The target is the CRISPR-associated protein Cas4 from Thermoprotei, or possibly one domain of it: MPEQKITKILYDYKLEEFVKRLEELQNPSVYYVSDLIYCPWKRYFRLRFPYLTFTFEPLAVMGELVHRGLQGILVEKGFQPEYEVSRTIRVNNEEVIIKGRIDAYKPGELVEIKTSRGYTDSLPYPHHLLQVKLYMELTNVEKATLIYVSSDKIIEYDVKLDEPVLEKLLQETMNLSVAPRWDWECRSCVFYKICPHRINK

The starting design is a 75-residue minibinder: SNELRNAIKEIAELEEVPQEQKVQALQNMLKGFMGFSDPKIRKEFIDELLQLFKDGRETPERVDEIFDKYERRSQ

Folding the sequences together gives this model.
């Protein structure tokens, strides 16, 4: 086997990114958009055992590279890549911070990029719609595109925000009152073996 | 290199995590690891470190000993 020099560069890069984020990932006052659209117990366990969350998966790496490529094209159309949003909210006499990172943003418009090896006829997926709706609520934009990029097709959807979603999702996550949020989550959850609420689906 | 060593030592110090989960976390962390140019040394390093955790003998000091051992062998 030849030396895998480029793989080592990529692995080291991913590990360094992970280590740099460790302190941030353990802040109990911060709720990421991803925390709100997935199972509340994933956040609970991440806060306690952040080192259990590091992975180096080829498909995830490929997805990140597609993100960077498309974001680079969108920059030339006025979008800012990796646009960070933050909102401080008072809940039950405590201040919590909602944080998100939007794939591409410009005033009045945002784009969320998803990658997949393949698609089913069930697109768009509900949790992706929820993520985009949260971004729209946090930024007050009315134009949002959810785009799926795969090996065999590119398809996009206009997303509408009919009613606010943030308060409900935040309460459910803070109270651990939903487990799992989606019936398919537990199969791929890194905390499956330690979670008392896991389901076998 | 120091980052990986330190991360593995942090996993070794986890107290409220079942041993099976600590082993899985180590496996996940070592997936894609390309340290040590000799693949045979790399495999031996990975196997010895995993066995340390499977046996429940992991301590930060023993993790350091394994890293030091294989770093010397790869010189």
């Amino acid at each position: 086997m030849p030396e895998q020099k480029i793989t080592k560069i990529l692995y080291d890069y991913k590990l360094e990114e992970f280590v740099k984020r460790l302190e941030e990932l353990q802040n109990p006052s911060v709720y990421y958009v991803s925390d709100l659209i997935y199972c509340p117990w994933k956040r609970y366990f991440r806060l306690r055992f952040p080192y259990l969350t590091f992975t180096f998966e080829p498909l995830a790496v490929m997805g990140e590279l597609v993100h960077r490529g498309l974001q680079g094209i969108l920059v030339e159309k006025g979008f800012q890549p990796e646009y960070e949003v933050s909102r401080t909210i008072r809940v039950n006499n405590e201040e919590v911070i909602i944080k998100g990172r939007i794939d591409a943003y410009k005033p009045g418009e945002l784009v969320e990029i998803k990658t997949s090896r393949g698609y089913t006829d069930s697109l768009p997926y509900p949790h992706h719609l929820l993520q985009v709706k949260l971004y729209m609520e946090l930024t007050n934009v009315e134009k949002a595109t959810l785009i799926y990029v795969s090996s065999d097709k590119i398809i996009e959807y206009d997303v509408k925000l009919d009613e606010p979603v943030l308060e409900k999702l935040l309460q459910e996550t803070m109270n651990l009152s939903v487990a799992p949020r989606w019936d398919w989550e537990c199969r791929s959850c890194v905390f499956y073996k330690i979670c008392p609420h896991r389901i076998n689906k | 290199s120091n980052e990986l060593r330190n991360a593995i030592k942090e996993i070794a110090e986890l107290e409220e995590v079942p041993q099976e989960q600590k082993v899985q976390a180590l496996q996940n962390m070592l997936k894609g690891f390309m340290g040590f140019s000799d693949p045979k040394i790399r495999k031996e390093f990975i196997d010895e470190l995993l066995q340390l955790f499977k046996d429940g003998r992991e301590t930060p000091e023993r993790v350091d000993e394994i890293f030091d051992k294989y770093e010397r062998r790869s010189q």

The site on the target includes a helical stretch with Y11, L15, F18 and V19, a segment from F49 to E57, and another from C189 to I194. The binder meets it with two helices and neighbouring loops. All structures and outcomes here are computed rather than measured. Edits always name binder residues, and the starting design is the first lead.

## Step 1: E16M

The binder's loop residue E16 grazes the target's F49. Assuming the E16M variant were built, would it beat the current lead at binding?

Probably not; it is predicted to fall short. Methionine might seem a good partner for an aromatic ring, but it finds no lasting contact, so the added hydrophobicity apparently buys nothing.

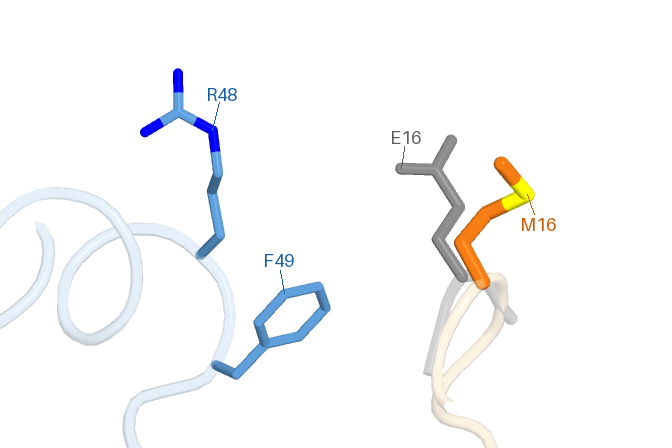
E16M beside the target's R48 and F49, with the old side chain gray, the new one orange and target residues blue. The close-ups each come from a single predicted structure, whose polar contacts are dashed; the discussion ignores those that don't recur across predictions.

## Step 2: A7L and E10R

In the binder's first helix, A7 and E10 both rest against the target's Y51. Would this variant bind better or worse than the current lead?

Better, by prediction, and both edits are carried forward. L7 reaches the target's F18 and V19, while R10 stays on Y51. Leucine plausibly fills hydrophobic space that alanine leaves open, and arginine suits an aromatic face, though neither edit is tested alone.

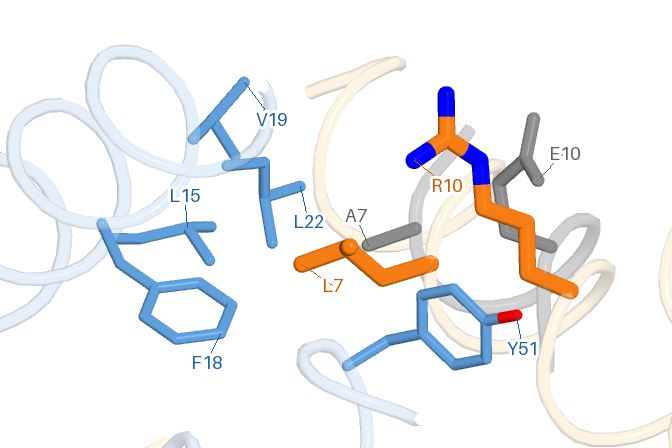
A7L and E10R with the target's L15, F18, V19, L22 and Y51.

## Step 3: R10F and M34Y

The binder's R10 lies against the target's Y51, and its loop residue M34 lies along the target's Q4, T7 and K8. Does the binder bind better with these two aromatics?

No, it is predicted to bind worse. F10 keeps Y51, but Y34 retains only T7. A rigid ring may follow the target's surface less well than a flexible chain, though either edit could be responsible.

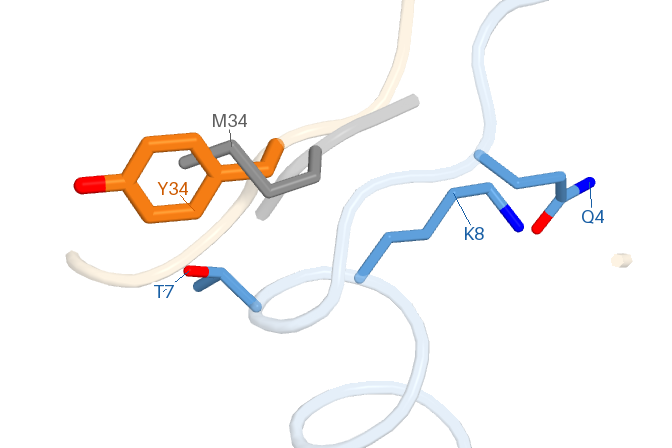
M34Y with the target's Q4, T7 and K8.

## Step 4: L4K and K31E

The binder's L4, in the first helix, touches the target's L15, and its loop residue K31 forms a salt bridge with the target's E57. Would this variant, if built, beat the current lead?

Probably not; it is predicted to fall far short, with no reliable placement on the target. The likely trouble is a charge placed against leucine, an acid facing another acid, or both.

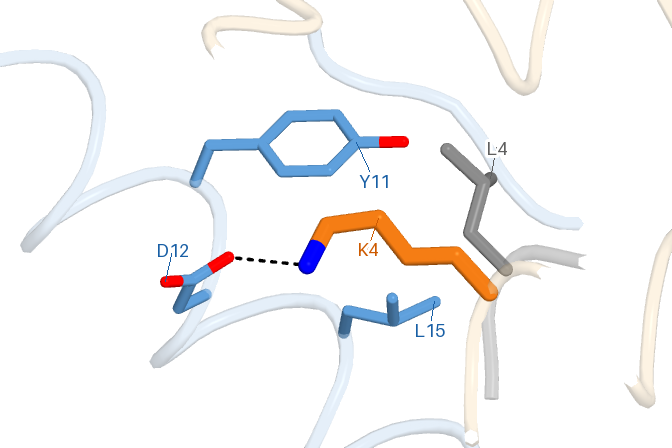
L4K with the target's Y11, D12 and L15.

## Step 5: E16D and F33D

In the current lead, loop residues E16 and F33 touch the target's F49 and Y11, respectively. With aspartate at both positions, would the binder hold the target more tightly or less?

Less tightly, according to the model, and the binder sits differently. Its D16 lands near the target's like-charged E16, while D33 meets the target's F49 and forms a backbone hydrogen bond to Y51. Losing the ring against Y11 may help unseat the original arrangement.

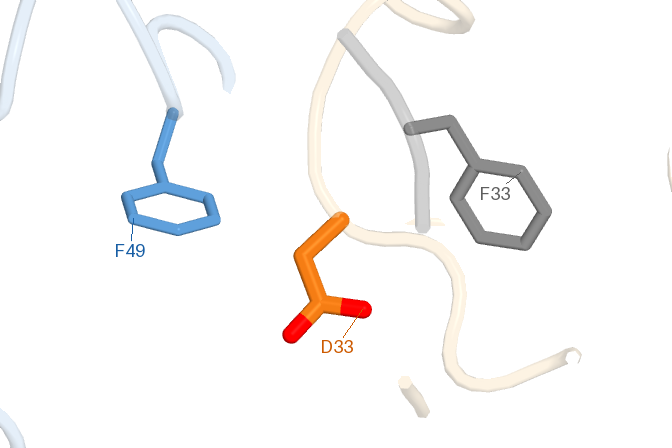
F33D near the target's F49, with the earlier binder laid onto the variant's pose.

## Step 6: E3A and F33L

The binder's E3, in the first helix, contacts the target's L15 and V19, while its F33 meets the target's Y11. Is binding better with these smaller side chains?

No, the prediction is worse. A3 keeps L15 but loses V19, as does the binder's L7. L33 still reaches Y11. Both replacements probably cover less hydrophobic surface.

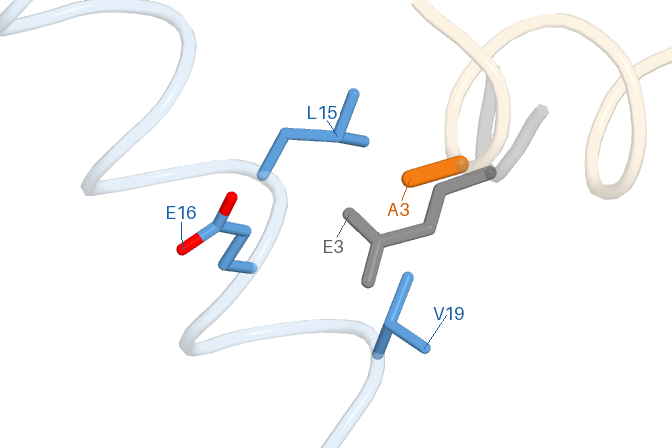
E3A with the target's L15, E16 and V19.

## Step 7: M29W and F33M

The binder's M29, in the second helix, touches the target's F54 and hydrogen-bonds through its backbone to Y11, the partner of binder F33. Would this variant outdo the current lead?

Probably not; weaker binding is predicted. W29 keeps its contacts, adds the target's L15 and F18, and hydrogen-bonds to the backbone of Y51. M33 stays on Y11. However, the binder's L7, I11 and L14 lose the target's F18, L52 and F49, respectively, so the bulky tryptophan may gain its place at their expense.

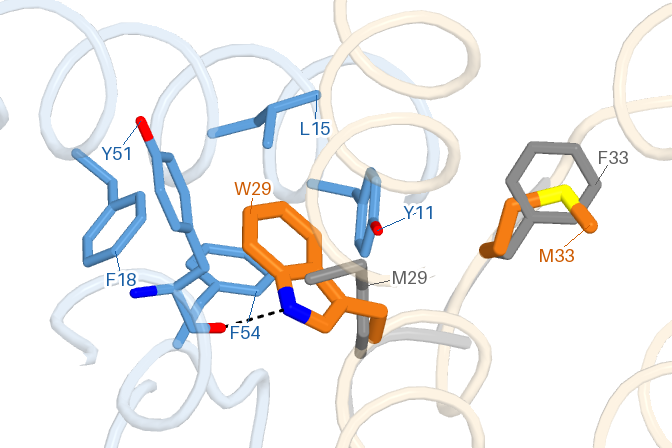
M29W and F33M with the target's Y11, L15, F18, Y51 and F54.

## Step 8: Q21K

The binder's Q21, in the second helix, hydrogen-bonds to the backbone of the target's V190. Would the lysine variant bind better or worse?

Worse, as modelled. K21 keeps that bond and touches the target's L52 and I194, while the binder's I11 loses L52. A charge may be less welcome than a neutral amide among these hydrophobic residues.

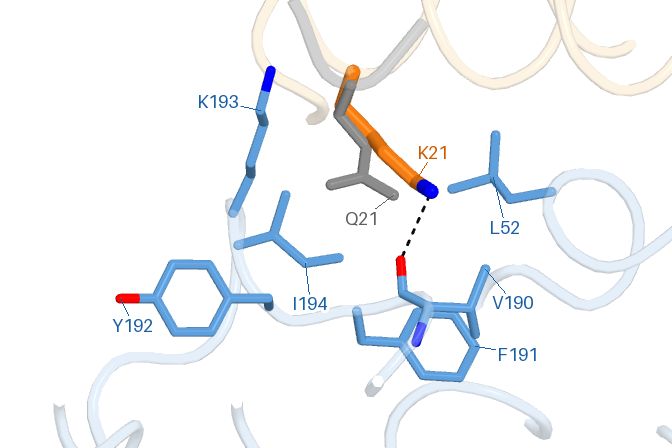
Q21K with the target's L52 and V190 through I194.

## Step 9: A25S

The binder's A25, also in the second helix, sits against the target's L52. Does serine improve binding?

Yes, it is predicted to, and A25S joins the lead. S25 still touches L52 and shows no hydrogen bond to the target. Instead, the binder's Q21 gains contact with the target's F191 and hydrogen bonds to the backbone of K193 and I194. The benefit seems indirect, perhaps a small shift in how the helix sits.

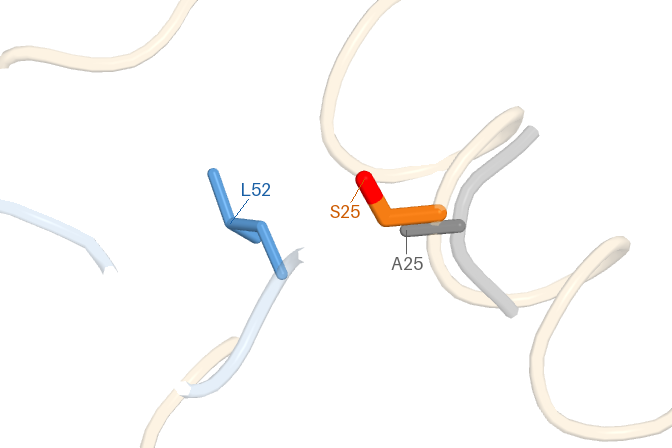
A25S with the target's L52.

## Step 10: E20Q and L30Y

In the binder's second helix, E20 lies against the target's K193, and L30 only brushes the target's Y11. Would this variant beat the current lead?

Probably not; predicted binding is far worse. Q20 hardly reaches K193, Y30 finds no stable partner, and the binder's Q21 loses its hold on F191 and K193. Removing an acid beside the lysine may loosen this region, although tyrosine could also contribute.

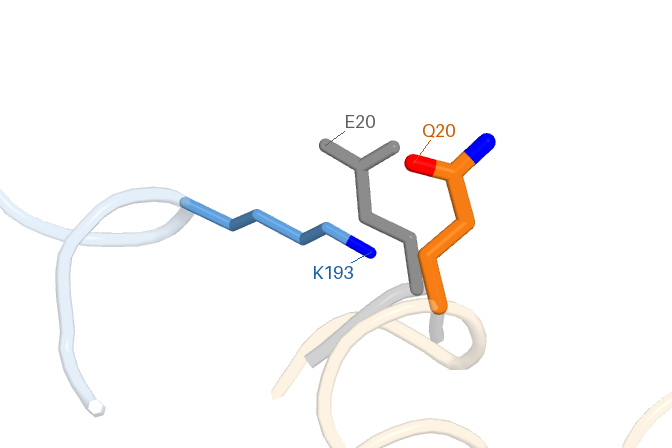
E20Q with the target's K193.

## Step 11: L4R and E20H

The binder's L4 contacts the target's L15, and its E20 contacts the target's K193. Would a variant carrying both edits bind better or worse than the current lead?

Far worse, by prediction, and the model cannot settle on a bound arrangement. As in steps 4 and 10, a hydrophobic contact is given a charge and the lysine loses its acidic neighbour. Either could account for the drop.

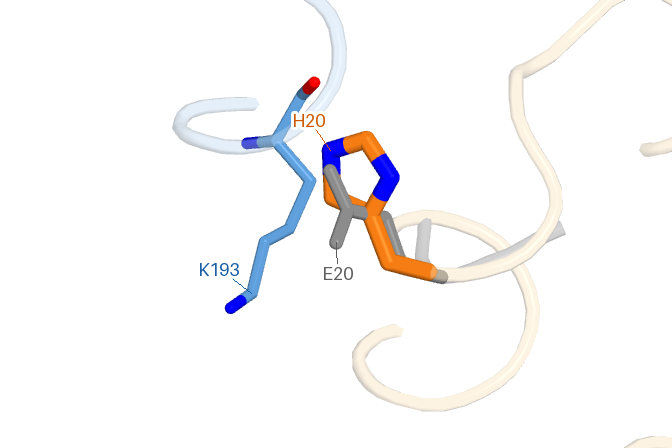
E20H with the target's K193, the variant laid onto the earlier design's pose.

## Step 12: M34Q

The binder's M34 runs along the target's Q4, T7 and K8. Does the binder bind better with glutamine here?

No, predicted binding is about the same, so methionine stays. Q34 preserves those contacts and adds a hydrogen bond to Q4. This polar patch seems to accept a flexible, unbranched chain of either kind.

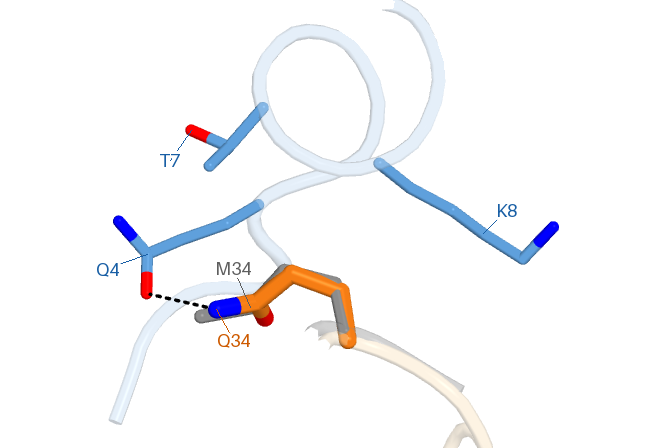
M34Q with the target's Q4, T7 and K8.

## Step 13: L14A and Q24L

The binder's loop residue L14 touches the target's F49 and L52, while Q24, in the second helix, just grazes the target's K193. Would this variant beat the current lead?

Most likely, yes; the prediction improves and both edits are kept. A14 now meets the target's Y51, and L24 rests against K193, presumably along its hydrocarbon stem. The smaller residue may also let the loop settle, but the two effects cannot be separated.

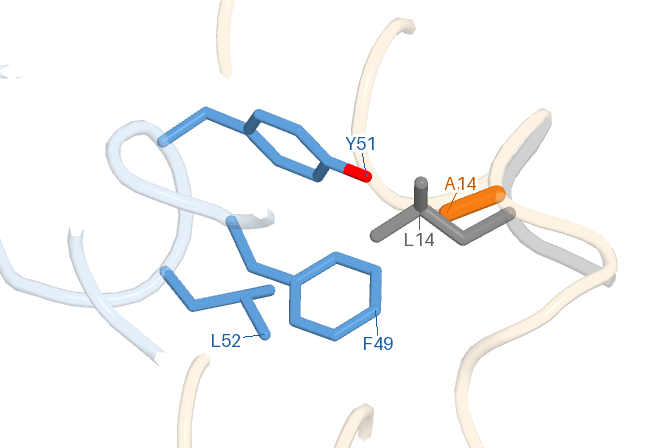
L14A with the target's F49, Y51 and L52.

## Step 14: G32R and M34Y

The binder's loop residue G32 lightly touches the target's Y11 and F56, and its M34 contacts the target's Q4, T7 and K8. Would this variant bind better or worse?

Far worse in the model, which finds no dependable pose. The loop may need glycine's small size or backbone freedom, and tyrosine may fit poorly, as suspected in step 3.

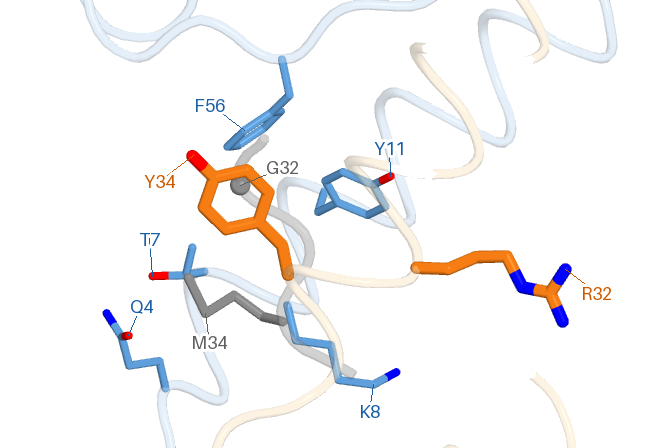
G32R and M34Y with the target's Q4, T7, K8, Y11 and F56, the variant laid onto the earlier design's pose.

## Step 15: L4W and L7W

In the current lead's first helix, L4 meets the target's L15, and L7 meets the target's F18 and Y51. Is binding better with two tryptophans?

No, it is predicted to be far worse, with no trustworthy docking. The surface is hydrophobic, but two large rings on the same helical face probably overfill it.

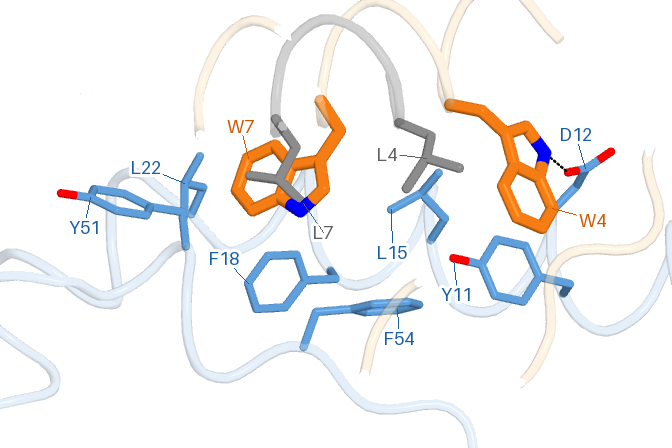
L4W and L7W with the target's Y11, D12, L15, F18, L22, Y51 and F54.

## What this target wants

The best design carries A7L, E10R, L14A, Q24L and A25S, and is predicted to bind far better than the start, with a confidently modelled interface: SNELRNLIKRIAEAEEVPQEQKVLSLQNMLKGFMGFSDPKIRKEFIDELLQLFKDGRETPERVDEIFDKYERRSQ

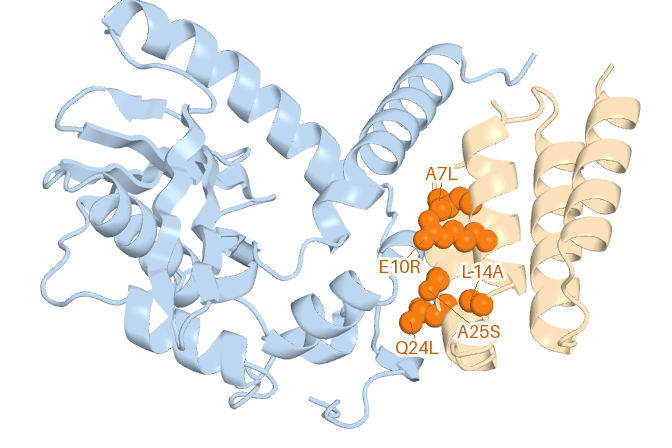
The final complex, with the target pale blue, the binder pale orange and side chains that differ from the start as orange spheres.

The predictions favor medium-sized hydrophobic residues at binder positions 4, 7 and 11, against the target's L15, F18, Y51 and L52, with R10 and a small A14 beside Y51. In the second helix, they favor a neutral Q21 bonded to the target's backbone, serine at 25, and an acid at 20 and leucine at 24 beside the target's K193.

Further along, they favor keeping the binder's M29 against the target's F54, K31 paired with E57, G32 in the loop and F33 on Y11. Position 34 accepts methionine or glutamine.

The predictions argue against charges at positions 4 and 21, large rings at 4, 7, 29 and 34, and replacing the binder's E16 or E20. Most of these warnings rest on paired edits, so the blame on any one residue is tentative.